# Tuning a minibinder against a Listeria LapB repeat protein

The target is a LapB repeat-containing protein from Listeria seeligeri, possibly just one domain of it. Its binding site is mostly loops, with short helical stretches, and mixes nonpolar, polar and acidic side chains.

Target sequence: MTLNSVNSDGVAANPVTVTVTVEKAPAPVITADNTISYPKNSTVDTQQFYTDVSATTDDGSPITSDFDTVVDFATPGDYTVTLNSVNSDGVAANPVTVTVTVEKAPAPVITAD

The starting binder, 65 residues with two helices at the interface: SVVFSDAQIEFLRSLEAHFLNALRKFLDAGGDDPELEARAIRNRDEFMSQLSEWVQKKREKQQQQ

Here is the predicted structure of the unmutated complex.
């Protein structure tokens, strides 16, 4: 659709209220470590996970993720967790993924002193 | 009026889901595990705090117009 947005220096015959209204803040940028490992049967909640991977946004917008529905700490393996953020103007960040590895239990170590 | 984007609504729904999941785990465990209670409360507070913040910012934007 073409609008009459001619940039001319003619006389402004119009108080154009259309010109001003929308100044959305830029989308947040999420920064986080790409990977993290936890032992089998760890009890890590989502907030601890964000701290562990240094998940932040450049503008302070909040982060949410599917961490607590994707990661099964009882089952060793790799899980892909997606981080999302949106600012107060409603602009969404590009998602960031983190690979979470649940490790097998280590072999027992028997020592005698 | 105050209108939230689809992305904001989905974000809040994700926070609400975290709260309800933590609450269910707490109740399923008998409703007296202090660690599960703390997790549910923390998730509840996160959801309510984010909602309140976004509602307040929308009100401030309306007052500036």
């Amino acid at each position: 659709m073409t609008l009459n947005s001619v940039n001319s220096d003619g006389v402004a015959a119009n108080p154009v209220t259309v010109t001003v209204t929308v100044e959305k803040a830029p989308a947040p940028v999420i920064t986080a470590d790409n990977t993290i490992s936890y032992p089998k049967n760890s009890t890590v909640d989502t907030q601890q996970f964000y701290t562990d991977v240094s998940a932040t946004t450049d503008d302070g917008s909040p982060i949410t993720s599917d961490f607590d529905t994707v990661v099964d700490f009882a089952t060793p393996g790799d899980y892909t967790v997606t981080l999302n953020s949106v600012n107060s103007d409603g602009v969404a960040a590009n998602p960031v993924t983190v690979t979470v590895t649940v490790e097998k239990a280590p072999a027992p170590v028997i020592t005698a002193d | 009026s105050v209108v939230f984007s689809d992305a904001q609504i989905e974000f809040l729904r994700s926070l609400e889901a975290h709260f309800l999941n933590a609450l269910r785990k707490f109740l399923d465990a008998g409703g007296d595990d202090p660690e599960l209670e703390a997790r549910a409360i923390r998730n509840r507070d996160e959801f309510m705090s984010q909602l309140s913040e976004w509602v307040q910012k929308k009100r401030e934007k309306q007052q500036q117009q």

All structures and binding effects here are computed, not measured. Each trial mutates the best design so far, called the incumbent, and mutations carry forward only when the variant replaces it.

## 1. Q8H and R42K

Problem: Binder Gln8 touches target Val86 and Gly90 and hydrogen-bonds to that loop's backbone; binder Arg42 salt-bridges target Asp45. Is the Q8H/R42K variant a stronger or weaker binder than the incumbent?

Solution: Much weaker, by prediction. It has no reliable bound position, so even conservative swaps may disrupt the polar geometry.

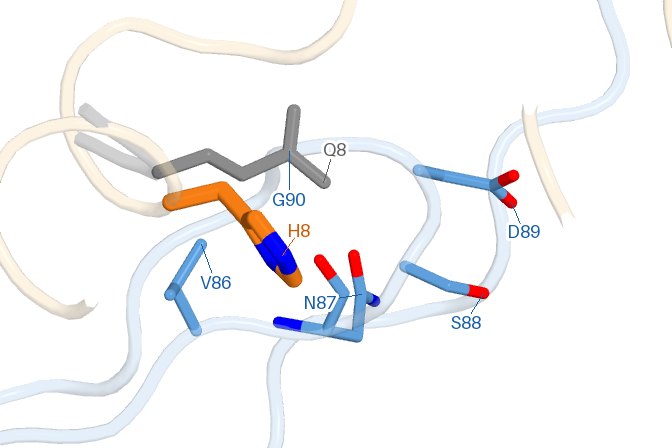
Q8H overlaid on the incumbent's pose, with the old side chain gray, the new one orange and target residues Val86 through Gly90 blue. Each close-up shows one of several predicted models, with close polar atoms joined by dashes; the discussion ignores those that don't recur across predictions.

## 2. R42V, K57R and K61E

Problem: Binder Arg42 and Lys61 pair with target Asp45 and Asp89, while binder Lys57 grazes target Ser88. Will the target be bound less tightly after R42V, K57R and K61E?

Solution: Yes, binding is predicted to loosen. Binder Arg57 hydrogen-bonds to target Ser88, but losing both salt bridges probably outweighs that.

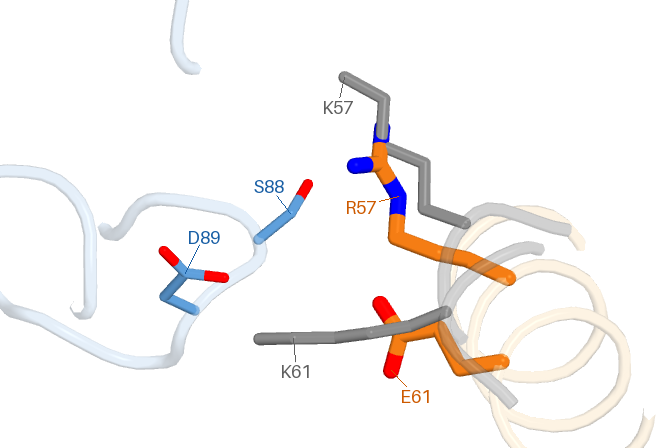
K57R and K61E beside target Ser88 and Asp89.

## 3. S14Y, N21T and E46N

Problem: Binder Ser14 and Glu46 hydrogen-bond to target Thr64 and Gln47; binder Asn21 brushes target Asp68 and Thr69. Are S14Y, N21T and E46N together expected to enhance or reduce affinity?

Solution: They are expected to reduce it sharply. No dependable complex emerges, perhaps because tyrosine overfills serine's space.

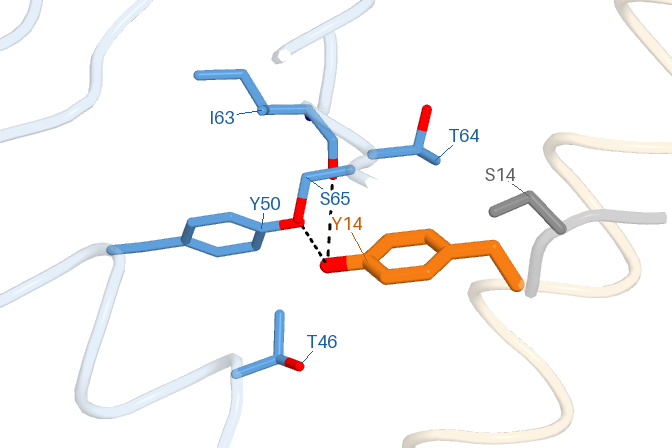
S14Y with target Thr46, Tyr50 and Thr64.

## 4. Q8N, F11M and E46I

Problem: Binder Phe11 nestles against target Pro62, Ile63, Thr64, Ser85 and Val86. Binder Gln8 holds the target's Val86 loop, and binder Glu46 bonds to target Gln47. How should Q8N/F11M/E46I rank against the incumbent?

Solution: Far below it in predicted binding, with uncertain placement. Flexible methionine may poorly replace a ring bridging two loops, though all three mutations are suspects.

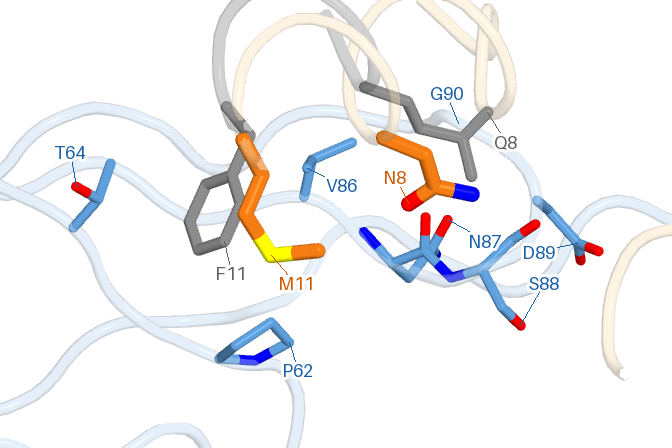
F11M and Q8N overlaid on the incumbent's pose, near target Pro62, Thr64, Val86 and Gly90.

## 5. F11I and R42E

Problem: Binder Phe11 spans two target loops, and binder Arg42 pairs with target Asp45. Do F11I and R42E make a stronger or weaker binder?

Solution: A much weaker one is predicted, with no trustworthy contacts. Glutamate probably repels the aspartate, and isoleucine lacks the ring's broad face.

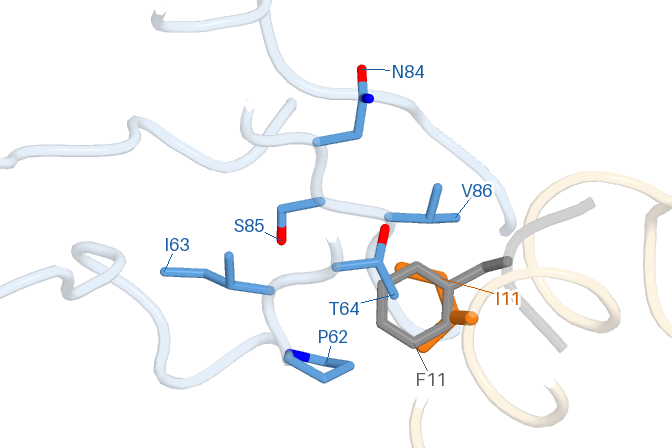
F11I among target Pro62, Thr64 and Val86.

## 6. F11Y, L15F and E46D

Problem: Binder Phe11 rests against target Thr64, which binder Leu15 only skims; binder Glu46 bonds to target Gln47. Will F11Y, L15F and E46D loosen binding?

Solution: Yes, greatly, in the prediction, and the binder's position becomes unclear. The added hydroxyl and neighboring ring may crowd the interface.

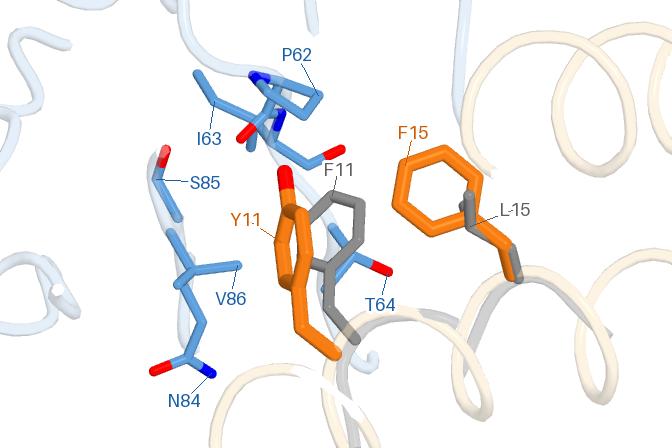
F11Y and L15F overlaid on the incumbent's pose, near target Pro62, Thr64 and Val86.

## 7. R39N and K58Y

Problem: Binder Arg39 bonds to the backbone of target Thr43 and leans on target Asp45; binder Lys58 grazes target Ser88. Should R39N with K58Y enhance or reduce affinity?

Solution: A reduction is expected. Binder Asn39 scarcely reaches the aspartate, Tyr58 makes no lasting contact, and Glu46 loses its hydrogen bond. Arginine's length and charge probably suit this acidic spot better.

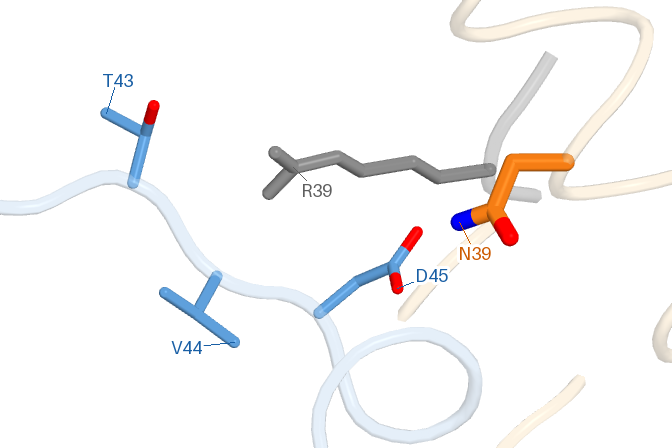
R39N beside target Thr43, Val44 and Asp45.

## 8. F11I, H18Y and R42K

Problem: Binder His18 hydrogen-bonds to the target's Asp68 and Ser65 backbone. Binder Phe11 bridges the loops, and binder Arg42 pairs with target Asp45. Where should F11I/H18Y/R42K rank?

Solution: Far below the incumbent in computed binding, with no credible placement. Losing phenylalanine is a recurring suspect, though tyrosine's bulk could contribute.

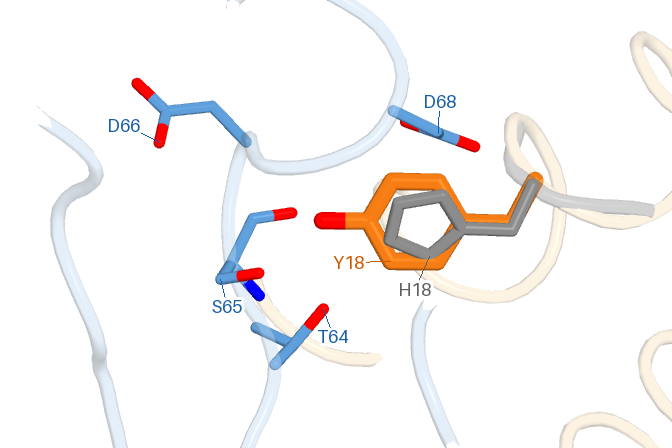
H18Y overlaid on the incumbent's pose, near target Ser65 and Asp68.

## 9. F11A, R39K and V55I

Problem: On the binder, Phe11 sits between the target's loops, Val55 has no stable partner, and Arg39 meets target Thr43 and Asp45. Is the F11A/R39K/V55I variant stronger or weaker?

Solution: It is modelled as much weaker, without a convincing complex. Alanine's methyl group would likely leave the ring's space empty.

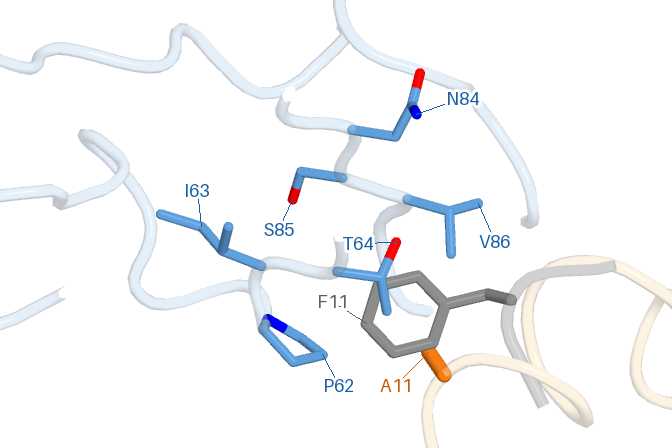
F11A among target Pro62, Thr64 and Val86.

## 10. H18I and Q50I

Problem: Binder His18 bonds to target Ser65 and Asp68, while binder Gln50 lies against target Pro62. Will the target be bound less tightly after H18I and Q50I?

Solution: No, tighter binding is predicted, and this becomes the incumbent. Binder Ile18 trades the hydrogen bonds for packing against target Thr46, and binder Ile50 keeps the proline contact. Threonine's methyl and proline's ring plausibly prefer nonpolar partners, though neither mutation is tested alone.

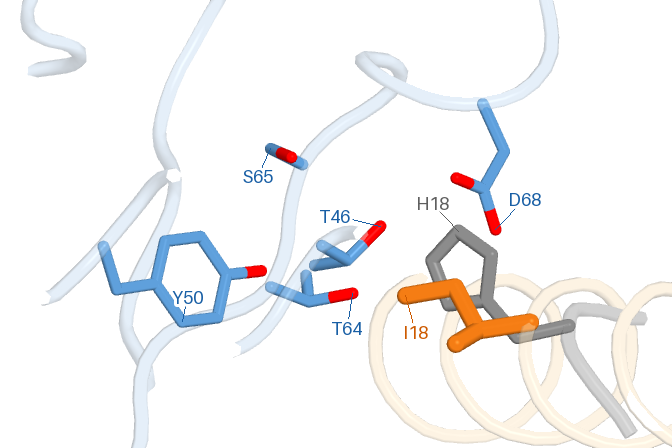
H18I with target Thr46, Ser65 and Asp68.

## 11. A7L, F11L and R42Y

Problem: Binder Ala7 and Phe11 both touch target Val86; binder Arg42 now contacts target Gln47 as well as Asp45. Are A7L, F11L and R42Y expected to enhance or reduce affinity?

Solution: A steep reduction is expected, leaving the contacts unresolved. The leucines may fit poorly around the valine, and tyrosine cannot supply the salt bridge.

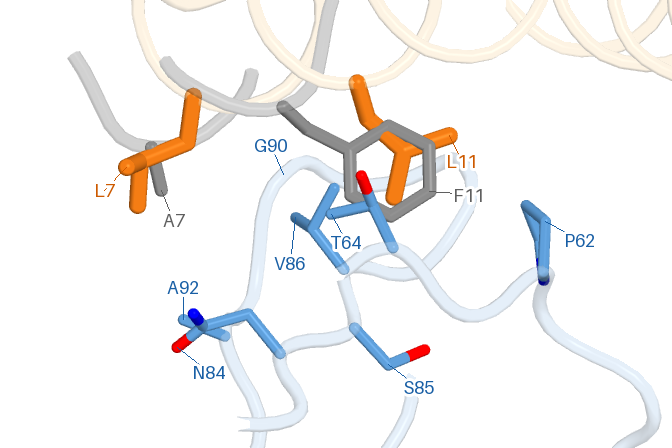
F11L and A7L near target Pro62, Val86 and Ala92.

## 12. I18N and K61R

Problem: Binder Ile18 touches target Thr46, while binder Lys61 now lacks a steady partner. How should I18N/K61R rank against the incumbent?

Solution: Below it in predicted binding. Binder Asn18 bonds to the target's Ser65 backbone, and binder Arg61 engages target Ser88 and Asp89. These gains apparently cannot offset lost contacts with target Thr46 and Gln47.

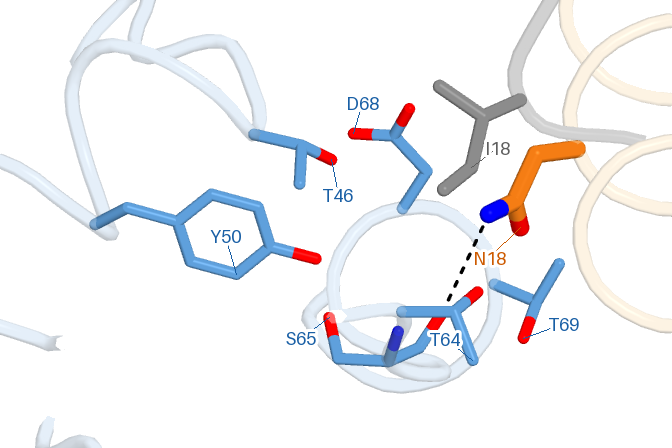
I18N with target Thr46, Ser65 and Asp68.

## 13. N43D, K58A and K61R

Problem: Binder Asn43 brushes target Gln47, while binder Lys58 and Lys61 make no persistent contacts. Do N43D, K58A and K61R give a stronger or weaker binder?

Solution: A stronger one, by prediction, so all three carry forward. Binder Arg61 hydrogen-bonds to the target's Ser88 backbone, and binder Asn21 settles against target Asp68. Arginine's reach may help. Binder Asp43 and Ala58 gain no contacts, so any contribution from them is unexplained.

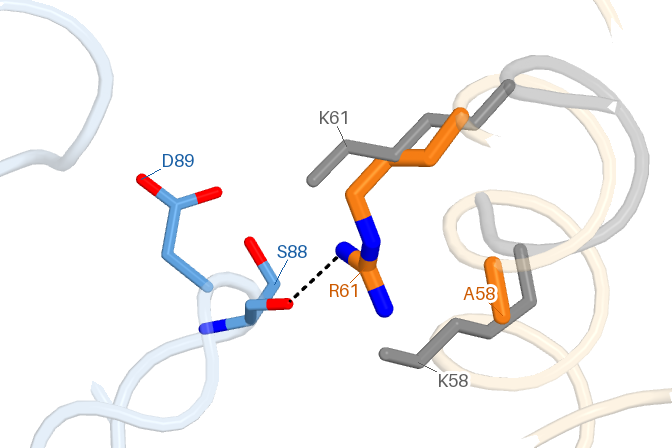
K61R and K58A beside target Ser88 and Asp89.

## 14. S14T and I18N

Problem: Binder Ser14 hydrogen-bonds to target Thr64, and binder Ile18 rests on target Thr46. Will S14T and I18N loosen binding?

Solution: Yes, the modelled binding is looser. Binder Thr14 keeps the packing but not the hydrogen bond, and binder Asn18 again swaps target Thr46 for the Ser65 backbone. Either loss could matter.

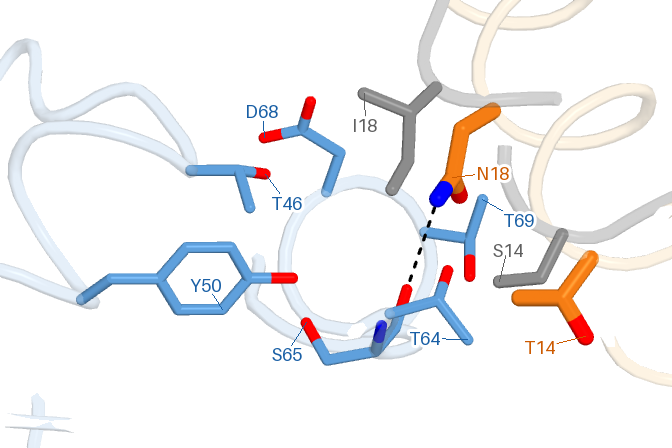
I18N and S14T with target Thr46, Thr64 and Ser65.

## 15. Q8M, I18Q and E46D

Problem: Binder Gln8, Ile18 and Glu46 meet target Gly90, Thr46 and Gln47, respectively. Should Q8M, I18Q and E46D enhance or reduce affinity?

Solution: They are expected to reduce it. Binder Met8 retains the glycine contact, but the shorter Asp46 loses its hydrogen bond. Binder Gln18 bonds to target Thr64 and Ser65, again suggesting that polar bonds here do not repay lost packing.

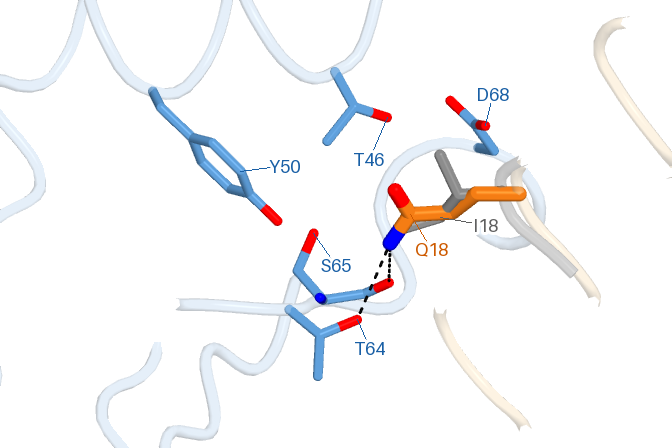
I18Q with target Thr46, Thr64 and Ser65.

## 16. F11I, W54L and R61L

Problem: Binder Phe11 and Trp54 both touch target Val86; the tryptophan and binder Arg61 also meet target Ser88. Where should F11I/W54L/R61L rank?

Solution: Far below the incumbent in predicted binding, with no reliable arrangement. Shrinking both aromatics probably strips away the packing around the valine.

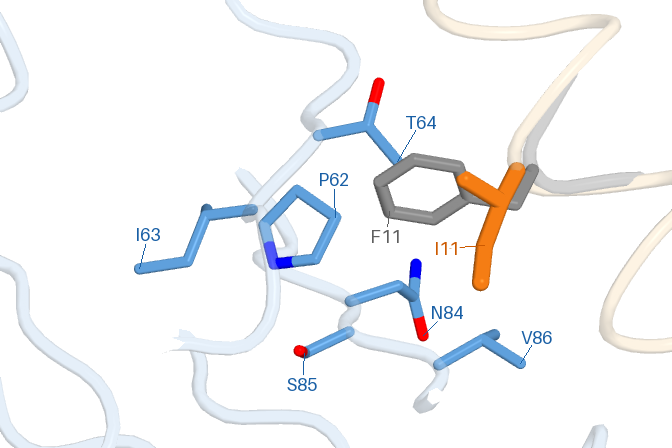
F11I overlaid on the incumbent's pose, near target Pro62, Thr64 and Val86.

## What the target wants

The best design comes from trial 13. It carries H18I, N43D, Q50I, K58A and K61R and is predicted to bind far better than the start, through a confidently modelled interface.

Final sequence: SVVFSDAQIEFLRSLEAIFLNALRKFLDAGGDDPELEARAIRDRDEFMSILSEWVQKARERQQQQ

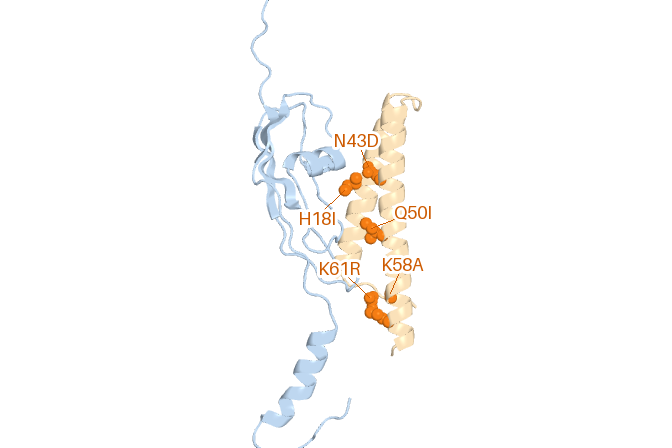
The final complex, with the target pale blue, the binder pale orange and mutated side chains as orange spheres.

The predictions favor phenylalanine at binder position 11, bridging the target's Pro62 and Val86 loops. Every variant replacing it fares far worse, though each carries other mutations too. Binder Ala7 and Trp54 add packing against target Val86, and isoleucines at binder positions 18 and 50 suit target Thr46 and Pro62.

Around this core, the favored design meets acids with long, positive side chains: binder Arg39 and Arg42 pair with target Asp45, and binder Lys57 with target Asp89. Binder Ser14, Asn21, Glu46 and Arg61 hydrogen-bond to target Thr64, Asp68, Gln47 and Ser88, respectively.

On the binder, the predictions argue against replacing Phe11, making position 18 polar, enlarging Ser14, shortening Glu46, or giving up Arg39 or Arg42.